The target is Cupin type-2 domain-containing protein.

Target sequence: MSQYRARPPAVPTVLVDDDVVRITRWDFEPGADTGHHVHGLGYVVVPMTDCQFLLEEPSGDRRVDIAKGAAYRREAGVEHNVVNAGSEPMSFIEVEYKRS

Starting antibody Fv: VH: EVQLVESGGGLVQPGRSLRLSCAASGFTFSYFAMNWVRQAPGKGLEWVSGIRGSGGYTSYADSVQGRFTISRDNGKNSLYLQMNSLRAEDTALYFCAKMVHDGGAIKYFDVWGQGTMVTVSS VL: QSELTQPRSVSGSPGQSVTISCTGSSSNIGALNSIHWYQQHPGKAPKLLISGKSNRASGVPDRFSGSKSGNTASLTISGLQAEDEADYYCQSNENNGLGQVFGTGTDVTVL

A model of the two together, with the target as the first chain:
Amino acid sequence: MSQYRARPPAVPTVLVDDDVVRITRWDFEPGADTGHHVHGLGYVVVPMTDCQFLLEEPSGDRRVDIAKGAAYRREAGVEHNVVNAGSEPMSFIEVEYKRS
Amino acid sequence: EVQLVESGGGLVQPGRSLRLSCAASGFTFSYFAMNWVRQAPGKGLEWVSGIRGSGGYTSYADSVQGRFTISRDNGKNSLYLQMNSLRAEDTALYFCAKMVHDGGAIKYFDVWGQGTMVTVSS
Amino acid sequence: QSELTQPRSVSGSPGQSVTISCTGSSSNIGALNSIHWYQQHPGKAPKLLISGKSNRASGVPDRFSGSKSGNTASLTISGLQAEDEADYYCQSNENNGLGQVFGTGTDVTVL
Repeated sequence: MSQYRARPPAVPTVLVDDDVVRITRWDFEPGADTGHHVHGLGYVVVPMTDCQFLLEEPSGDRRVDIAKGAAYRREAGVEHNVVNAGSEPMSFIEVEYKRS
Repeated sequence: EVQLVESGGGLVQPGRSLRLSCAASGFTFSYFAMNWVRQAPGKGLEWVSGIRGSGGYTSYADSVQGRFTISRDNGKNSLYLQMNSLRAEDTALYFCAKMVHDGGAIKYFDVWGQGTMVTVSS
Repeated sequence: QSELTQPRSVSGSPGQSVTISCTGSSSNIGALNSIHWYQQHPGKAPKLLISGKSNRASGVPDRFSGSKSGNTASLTISGLQAEDEADYYCQSNENNGLGQVFGTGTDVTVL
């Protein structure tokens, strides 16, 4: 169950945003989070570092560890906060599809 | 169904203080960053301040930094703006606005209140 | 200071199309930021029209459309109607924190 927590903000850098796709690099200092958000698009995440995620979702918190260069996909409608639960800076690329 | 209702506006003298409130309903308040946006009579919109859903991160326009304090009480679904050392240029209609984060990087105001008028005059 | 520049006013007759530009620089608007559009009738609160480049808010007629190229975003109102007479604002966001920038505003007059 998610708890209110003060955290530093993660930094998004939008790399591409055209009619087909939106690509964003996310950079997190340790303990940083995105803030609660909704994904209006399906998307792929590709870690640029090893990532130790804490995902705070309405259904409860989940930890996900994923190695640099791995990838995973989520559908539109995901609603969560993403936290760097590790002790090191982390980053990943997020590719959102506008067409499906 | 989503509603934002501002209150606390009024006429005050320069140098005085005023506290605005915004009552929210119809959504999970703690999920959304909340903001104050003001509009001087006959002028455009000016972002004033924002606060994350958690309440732990706040941001201010340069024109109000050090004088205004944004806060929220997630237990009461309420947003506040403490305005100190008021100046004539702070005269404006103050809107409460709900911020949506789409994908985290995209931020916009999907719902606005009707505003509360603050007049700073001698 | 950096800001989003809009024309002060635009006018058209019923049934015509009008386009409102919103221009900034890569440092404050940039090709990397999304641009959002709001409509404000006299004495009323702003209402979201377009989020991002071209996503219409719920209940907004399809005669409102948005586009963006480089550091310029455009709102087009086709089939102009009397109720479209209002002020229009663009908005961009800063990638760090909660800071927001509104355009200077455009008064649309229906002749």

All structures and binding outcomes here are computed predictions, and none has been measured.

The first candidate, with glycine in place of L:Leu32, should bind the target about as avidly as the starting design. (H: and L: mark the binder's heavy and light chains, each numbered sequentially; target residues have no prefix.) The leucine, in CDR-L1, rests against the target's Val14 and Leu15, whereas glycine only grazes Val14 and Asp17. That hydrophobic contact seems to add little in this setting, and the starting design stays.

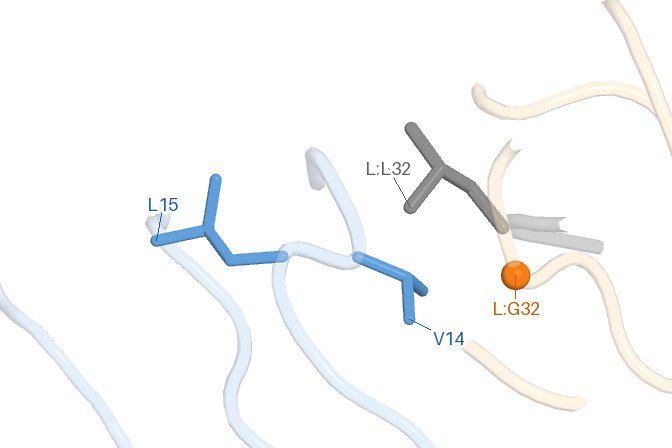
Glycine in place of L:Leu32 near Val14 and Leu15, with the old side chain in gray, the new residue in orange and the target's residues in blue. These views use one predicted model apiece and draw its polar contacts as dashes; some don't hold up in repeat predictions, and the text doesn't count them.

Should the binder carry alanine in place of H:Gly103 and methionine in place of H:Gly104, its predicted affinity falls sharply. In CDR-H3, H:Gly103 makes a backbone-to-backbone hydrogen bond with Val38, and H:Gly104 brushes Trp26 and His37. The mutant cannot be placed on the target with confidence. Glycine fits spaces and backbone bends that other residues cannot, which may matter here, though this pair cannot show which mutation is responsible.

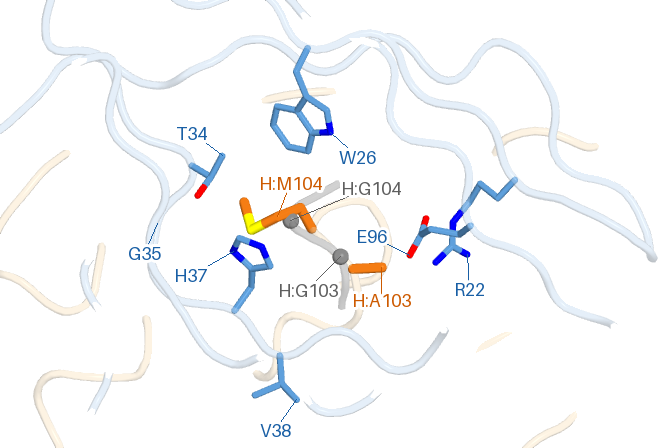
Alanine in place of H:Gly103 and methionine in place of H:Gly104, with the target's Trp26, His37 and Val38.

With methionine in place of H:Asp102 and valine in place of L:Leu32, the computed affinity is much lower. The CDR-H3 aspartate hydrogen-bonds to the backbone of Gly40, despite lying near the similarly charged Glu96, and the leucine covers Val14 and Leu15. No reliable complex emerges for this candidate, so the new contacts are unknown and neither mutation can be singled out.

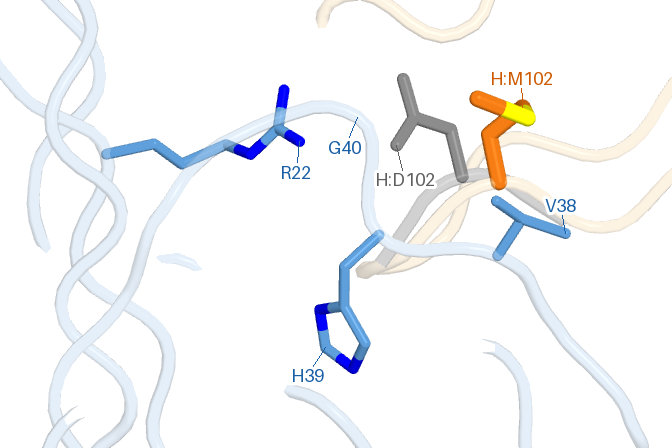
Methionine in place of H:Asp102, with the target's Arg22, Val38, His39 and Gly40.

Next come asparagine in place of H:Ser54 and valine in place of L:Ile35: predicted binding goes up. The CDR-H2 serine sits against Tyr4, while asparagine lightly touches Tyr4, Arg5, Arg7 and Asp33. Neither isoleucine nor valine at the CDR-L1 position has a steady target contact, but nearby L:Leu32 now also reaches Val16. The smaller valine might let its loop settle differently, although the gain can only be credited to the pair. Both mutations are carried forward.

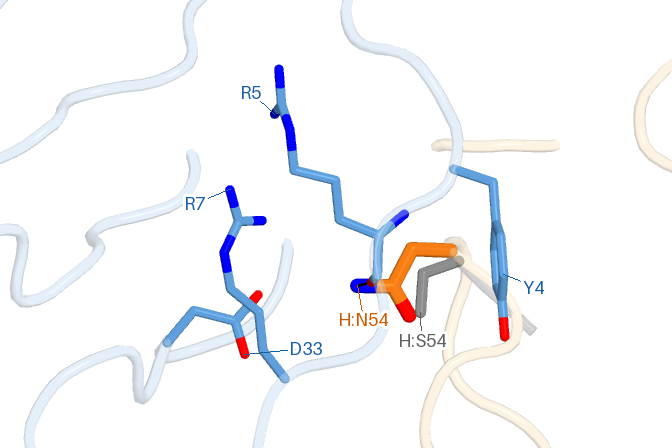
Asparagine in place of H:Ser54, among the target's Tyr4, Arg5, Arg7 and Asp33.

The binder with glycine in place of H:Tyr31 should bind less avidly than the best design so far. This CDR-H1 tyrosine lies against His36 and Pro58, and glycine keeps only a faint touch on His36. H:Gly56 gains a backbone hydrogen bond with Arg7, but H:Arg52 loses its packing against Pro9, as does L:Leu32 against Val16. The ring probably supplies useful contact surface and may steady the wider interface.

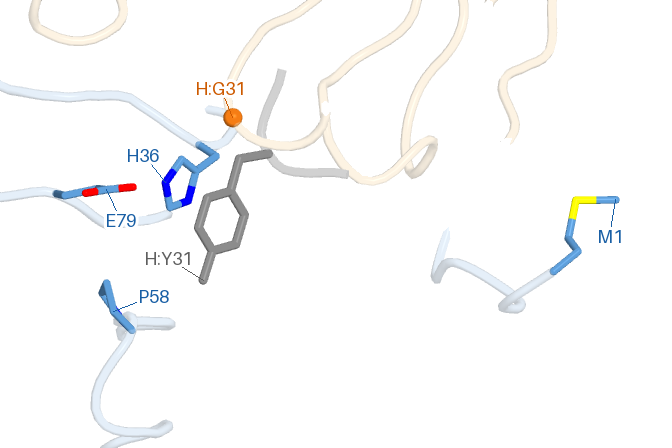
Glycine in place of H:Tyr31, with the target's His36, Pro58 and Glu79.

If the binder carries serine in place of H:Arg52 and aspartate in place of L:Asn95, its affinity is expected to fall steeply. The CDR-H2 arginine lies along Pro9 and Gly35 and forms a salt bridge with Asp33; the CDR-L3 asparagine has no consistent target contact. How the mutant would sit is uncertain. A short, neutral serine cannot replace the salt bridge, which is a plausible cause, but the added negative charge could also contribute.

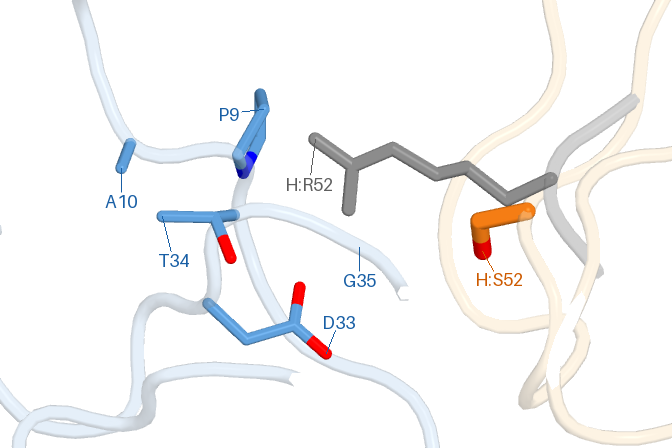
Serine in place of H:Arg52, beside the target's Pro9, Asp33 and Gly35.

After histidine goes in place of H:Gly104, the modelled affinity is far lower. The glycine only skims Trp26 and His37, yet with histidine there is no trustworthy arrangement of the complex. Light contact need not mean spare room: this part of CDR-H3 may lie too close to the target to fit a ring.

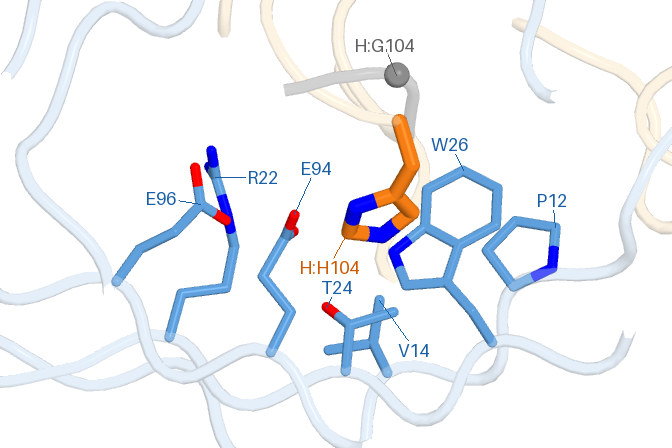
Histidine in place of H:Gly104, with the target's Arg22, Thr24, Trp26 and Glu94.

As for serine in place of H:Gly103, predicted binding goes down a long way. The glycine pairs with the backbone of Val38, while the serine version finds no convincing position on the target. Serine has the same backbone groups available for that bond, so the likelier problem is crowding, or a loop shape that favors glycine.

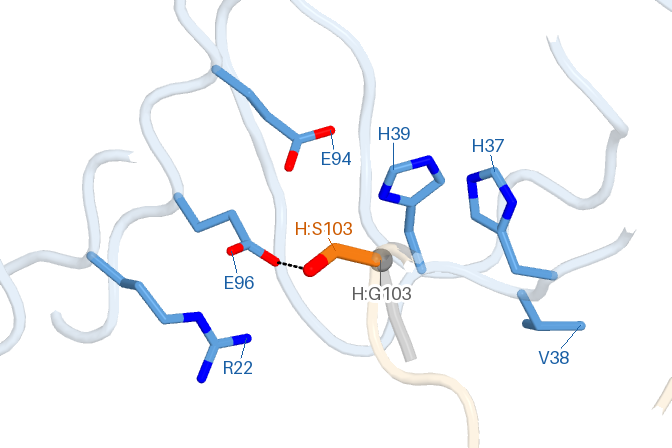
Serine in place of H:Gly103, near the target's His37, Val38 and His39.

A candidate with tryptophan in place of H:His101 should bind about as avidly as the best design so far. Both residues lean on His37 and make a backbone-to-backbone hydrogen bond with Val38. Tryptophan also reaches Gly35, and H:Asn54 settles against Tyr4, without a clear benefit. Either ring apparently preserves what matters at this CDR-H3 position, and histidine stays.

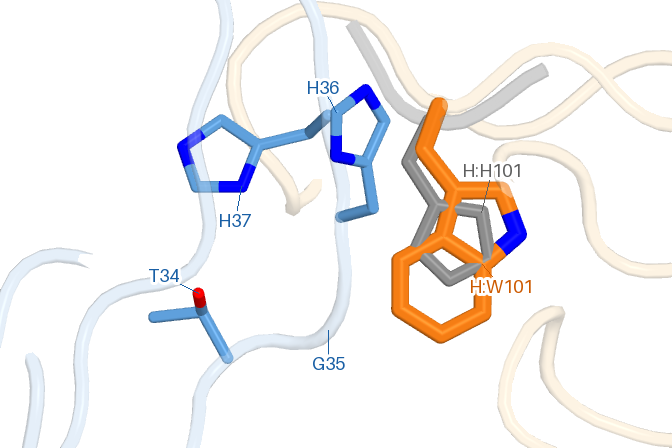
Tryptophan in place of H:His101, alongside the target's Thr34, Gly35, His36 and His37.

Should the binder carry asparagine in place of H:Gly104, its computed affinity drops sharply. The glycine's glancing contacts with Trp26 and His37 give way to a complex too uncertain to interpret. Asparagine is smaller than histidine and often tolerates glycine-like backbone angles, so the result suggests there is little room for a side chain here.

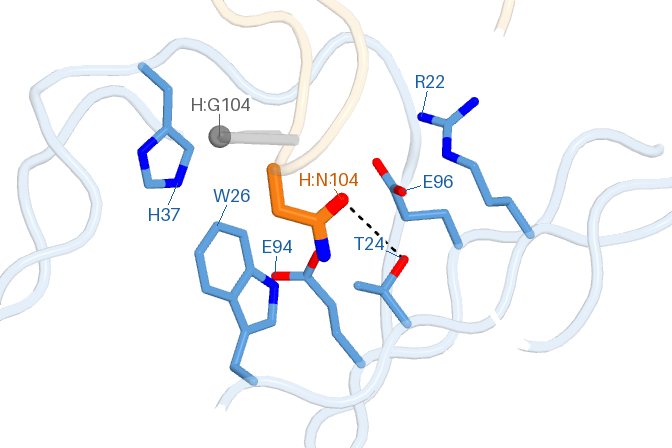
Asparagine in place of H:Gly104, with the target's Trp26, His37, Glu94 and Glu96.

With arginine in place of H:Ile106, the predicted affinity is higher. The CDR-H3 isoleucine rests on Arg22; arginine keeps that contact and adds a salt bridge with Glu96. The close approach between the negative H:Asp102 and Glu96 also disappears. These changes seem to outweigh both the new positive charge near Arg22 and the loss of packing between H:Tyr31 and Pro58. The arginine joins the best design so far.

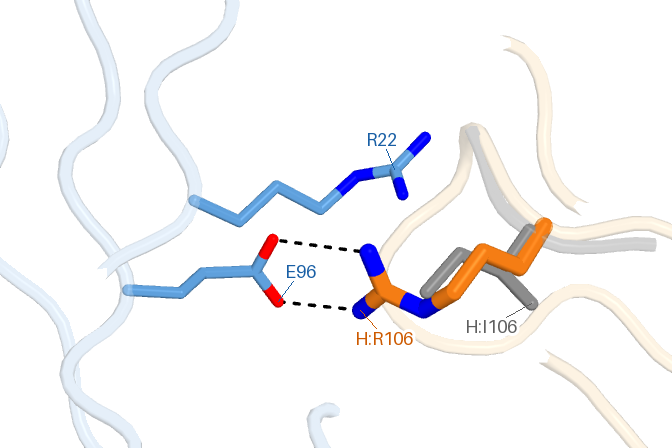
Arginine in place of H:Ile106, with the target's Arg22 and Glu96.

Now take glycine in place of L:Leu32 on this updated design: modelled binding goes down. Here the leucine spans Val14, Leu15 and Val16, and glycine leaves just a slight touch on Val14. The same mutation makes little difference in the starting design, where the leucine does not pack against Val16. With a broader hydrophobic contact, there is probably more to lose.

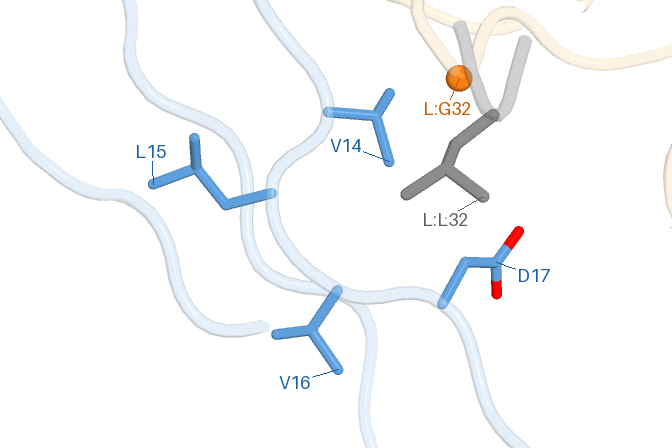
Glycine in place of L:Leu32, beside the target's Val14, Leu15, Val16 and Asp17.

The binder with asparagine in place of H:Tyr31 should hold the target less tightly than the best design so far. Both side chains contact His36, and asparagine adds a hydrogen bond to Glu79, while H:Asn54 gains packing against Tyr4. A surface hydrogen bond has to compete with water, so it may be poor compensation for a broad aromatic face.

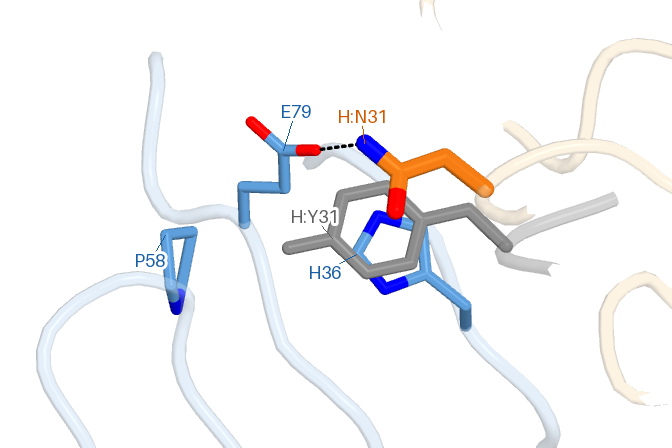
Asparagine in place of H:Tyr31, near the target's His36, Pro58 and Glu79.

If the binder carries phenylalanine in place of H:Gly55, its affinity is predicted to rise. This CDR-H2 glycine hardly reaches Tyr4, whereas the ring lies across Arg5, Ala6 and Arg7 in a target loop. Covering that stretch is a likely source of the gain, though contacts also change elsewhere. H:Asp102 now pairs backbone to backbone with Gly40, and the backbones of H:Gly104 and L:Leu32 hydrogen-bond to Arg22. Meanwhile H:Gly103 loses its bond with Val38, H:Arg52 its packing against Gly35, and H:Arg106 its packing against Arg22. The phenylalanine is carried forward.

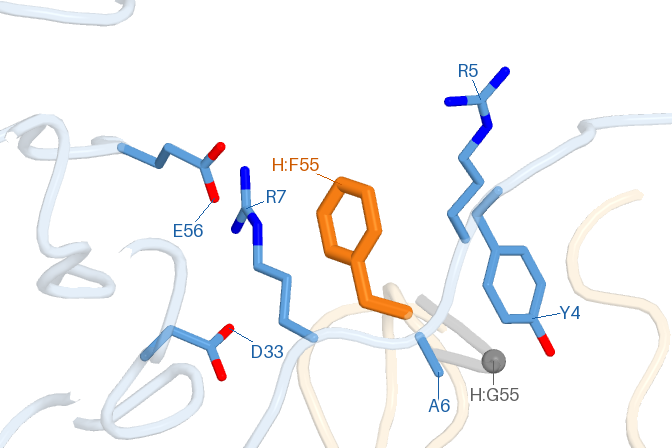
Phenylalanine in place of H:Gly55, with the target's Tyr4, Arg5, Ala6 and Arg7.

After leucine goes in place of L:Ala31, the expected affinity is much lower. The CDR-L1 alanine makes only marginal contact with Val14, and the leucine candidate has no dependable placement on the target. The extra bulk might disturb the loop, but the contacts do not explain so large a loss.

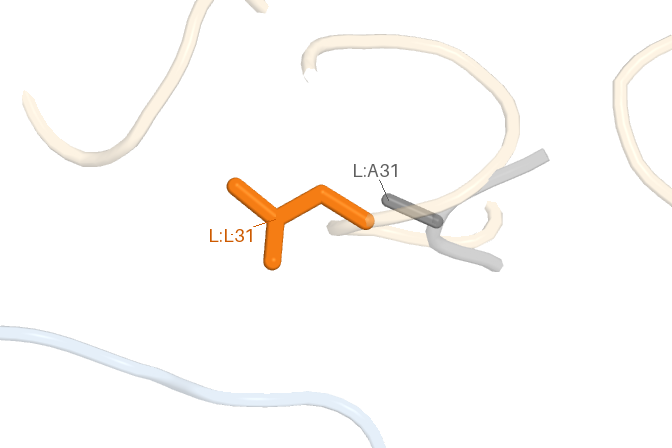
Leucine in place of L:Ala31, with no target residue close enough to be drawn.

For glutamine in place of H:Tyr31, computed binding goes down steeply. In the best design so far, the tyrosine again meets both His36 and Pro58; glutamine keeps only His36. Together with glycine and asparagine, this points to a preference for the ring, although the lost contact alone hardly accounts for the size of the drop.

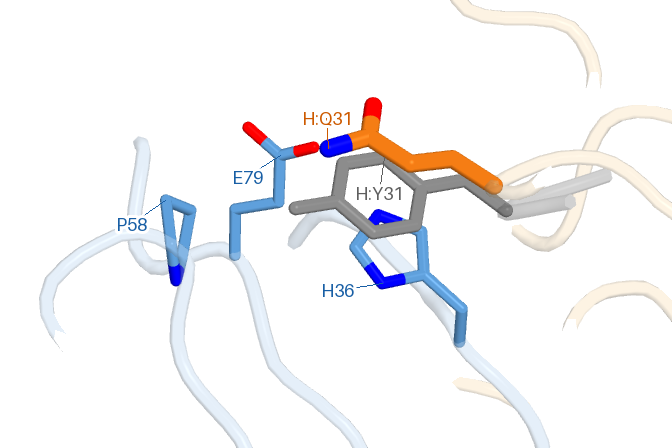
Glutamine in place of H:Tyr31, with the target's His36, Pro58 and Glu79.

A candidate with asparagine in place of H:Arg106 and tryptophan in place of L:Asn96 should bind far less avidly than the best design so far. H:Asn106 gives up the Glu96 salt bridge and merely grazes Arg22. In CDR-L3, contact with Val11 is traded for tryptophan's packing against Pro12 and Trp26 and a hydrogen bond to the Ala10 backbone.

The binder also shifts on the target. H:Asp102 gains a salt bridge with Arg22 and L:Asn33 meets Val14, but H:Arg52 and H:Tyr57 come off Pro9, and H:Arg52 loses its hydrogen bond to the Asp33 backbone. The missing charge pair, the bulky tryptophan or both could be responsible.

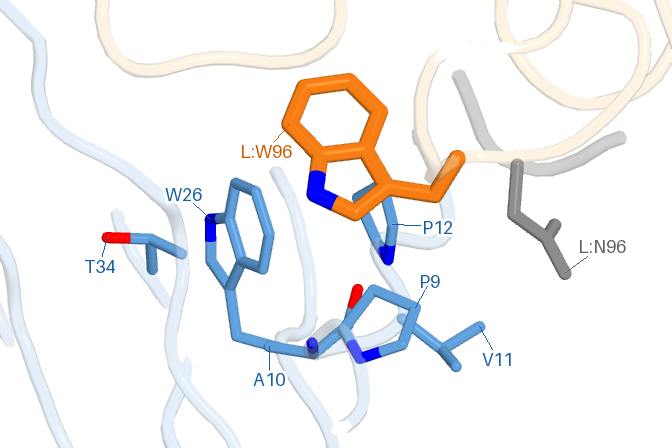
Tryptophan in place of L:Asn96, among the target's Ala10, Val11, Pro12 and Trp26.

Should the binder carry tyrosine in place of H:Phe55, its predicted affinity holds roughly steady. Tyrosine still covers Ala6 and Arg7 and gains a backbone-to-backbone hydrogen bond with Ala6, but no longer rests on Arg5. The shared ring seems to be what counts, with no evident benefit from the hydroxyl, and phenylalanine stays.

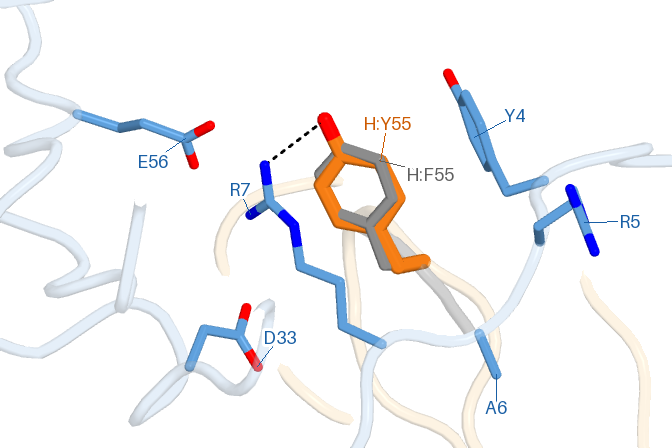
Tyrosine in place of H:Phe55, beside the target's Arg5, Ala6 and Arg7.

The best design overall carries asparagine in place of H:Ser54, phenylalanine in place of H:Gly55, arginine in place of H:Ile106 and valine in place of L:Ile35. It is predicted to bind far more strongly than the starting design, and its interface is modelled with confidence.

Final sequence: VH: EVQLVESGGGLVQPGRSLRLSCAASGFTFSYFAMNWVRQAPGKGLEWVSGIRGNFGYTSYADSVQGRFTISRDNGKNSLYLQMNSLRAEDTALYFCAKMVHDGGARKYFDVWGQGTMVTVSS VL: QSELTQPRSVSGSPGQSVTISCTGSSSNIGALNSVHWYQQHPGKAPKLLISGKSNRASGVPDRFSGSKSGNTASLTISGLQAEDEADYYCQSNENNGLGQVFGTGTDVTVL

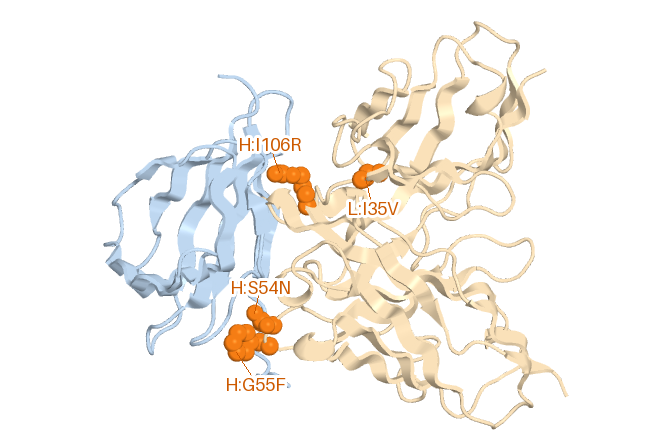
The whole final complex, with the target in pale blue, the binder in pale orange and the side chains that differ from the start as orange spheres.

Against this target, the predictions favor a CDR-H3 that fits closely enough to use its backbone. In the final design, H:His101 bonds this way with Val38, H:Asp102 with Gly40, and H:Gly104 with Arg22 and Glu94. H:Gly103 and H:Gly104 are best left as glycines, since every replacement tried fares far worse, whereas H:His101 tolerates a larger ring. At H:Arg106, a long, positive side chain that reaches Glu96 is preferred, even with Arg22 nearby.

Around that loop, the predictions favor aromatic rings against the target's loops: H:Tyr31 on His36 and Pro58, and H:Phe55, or a tyrosine there, along Ala6 and Arg7. The hydrophobic L:Leu32 suits the strand bearing Val14 and Val16, with a small neighbor at L:Ala31. H:Asn54 and L:Val35 are supported only as a pair. H:Arg52, which meets Pro9 and Asp33, looks worth keeping, as do H:Asp102 and L:Asn96, though each is changed only alongside another mutation. H:Tyr57 and L:Leu98 against Pro9, and salt bridges from L:Lys53 to Asp19 and from the framework's L:Lys68 to Asp17, complete the modelled interface but remain untested.

The changes to avoid, by these predictions, are adding side chains at the CDR-H3 glycines, putting bulk at L:Ala31, stripping L:Leu32 once it packs broadly, and trading the ring of H:Tyr31 for glycine or an amide, even one that offers a new hydrogen bond.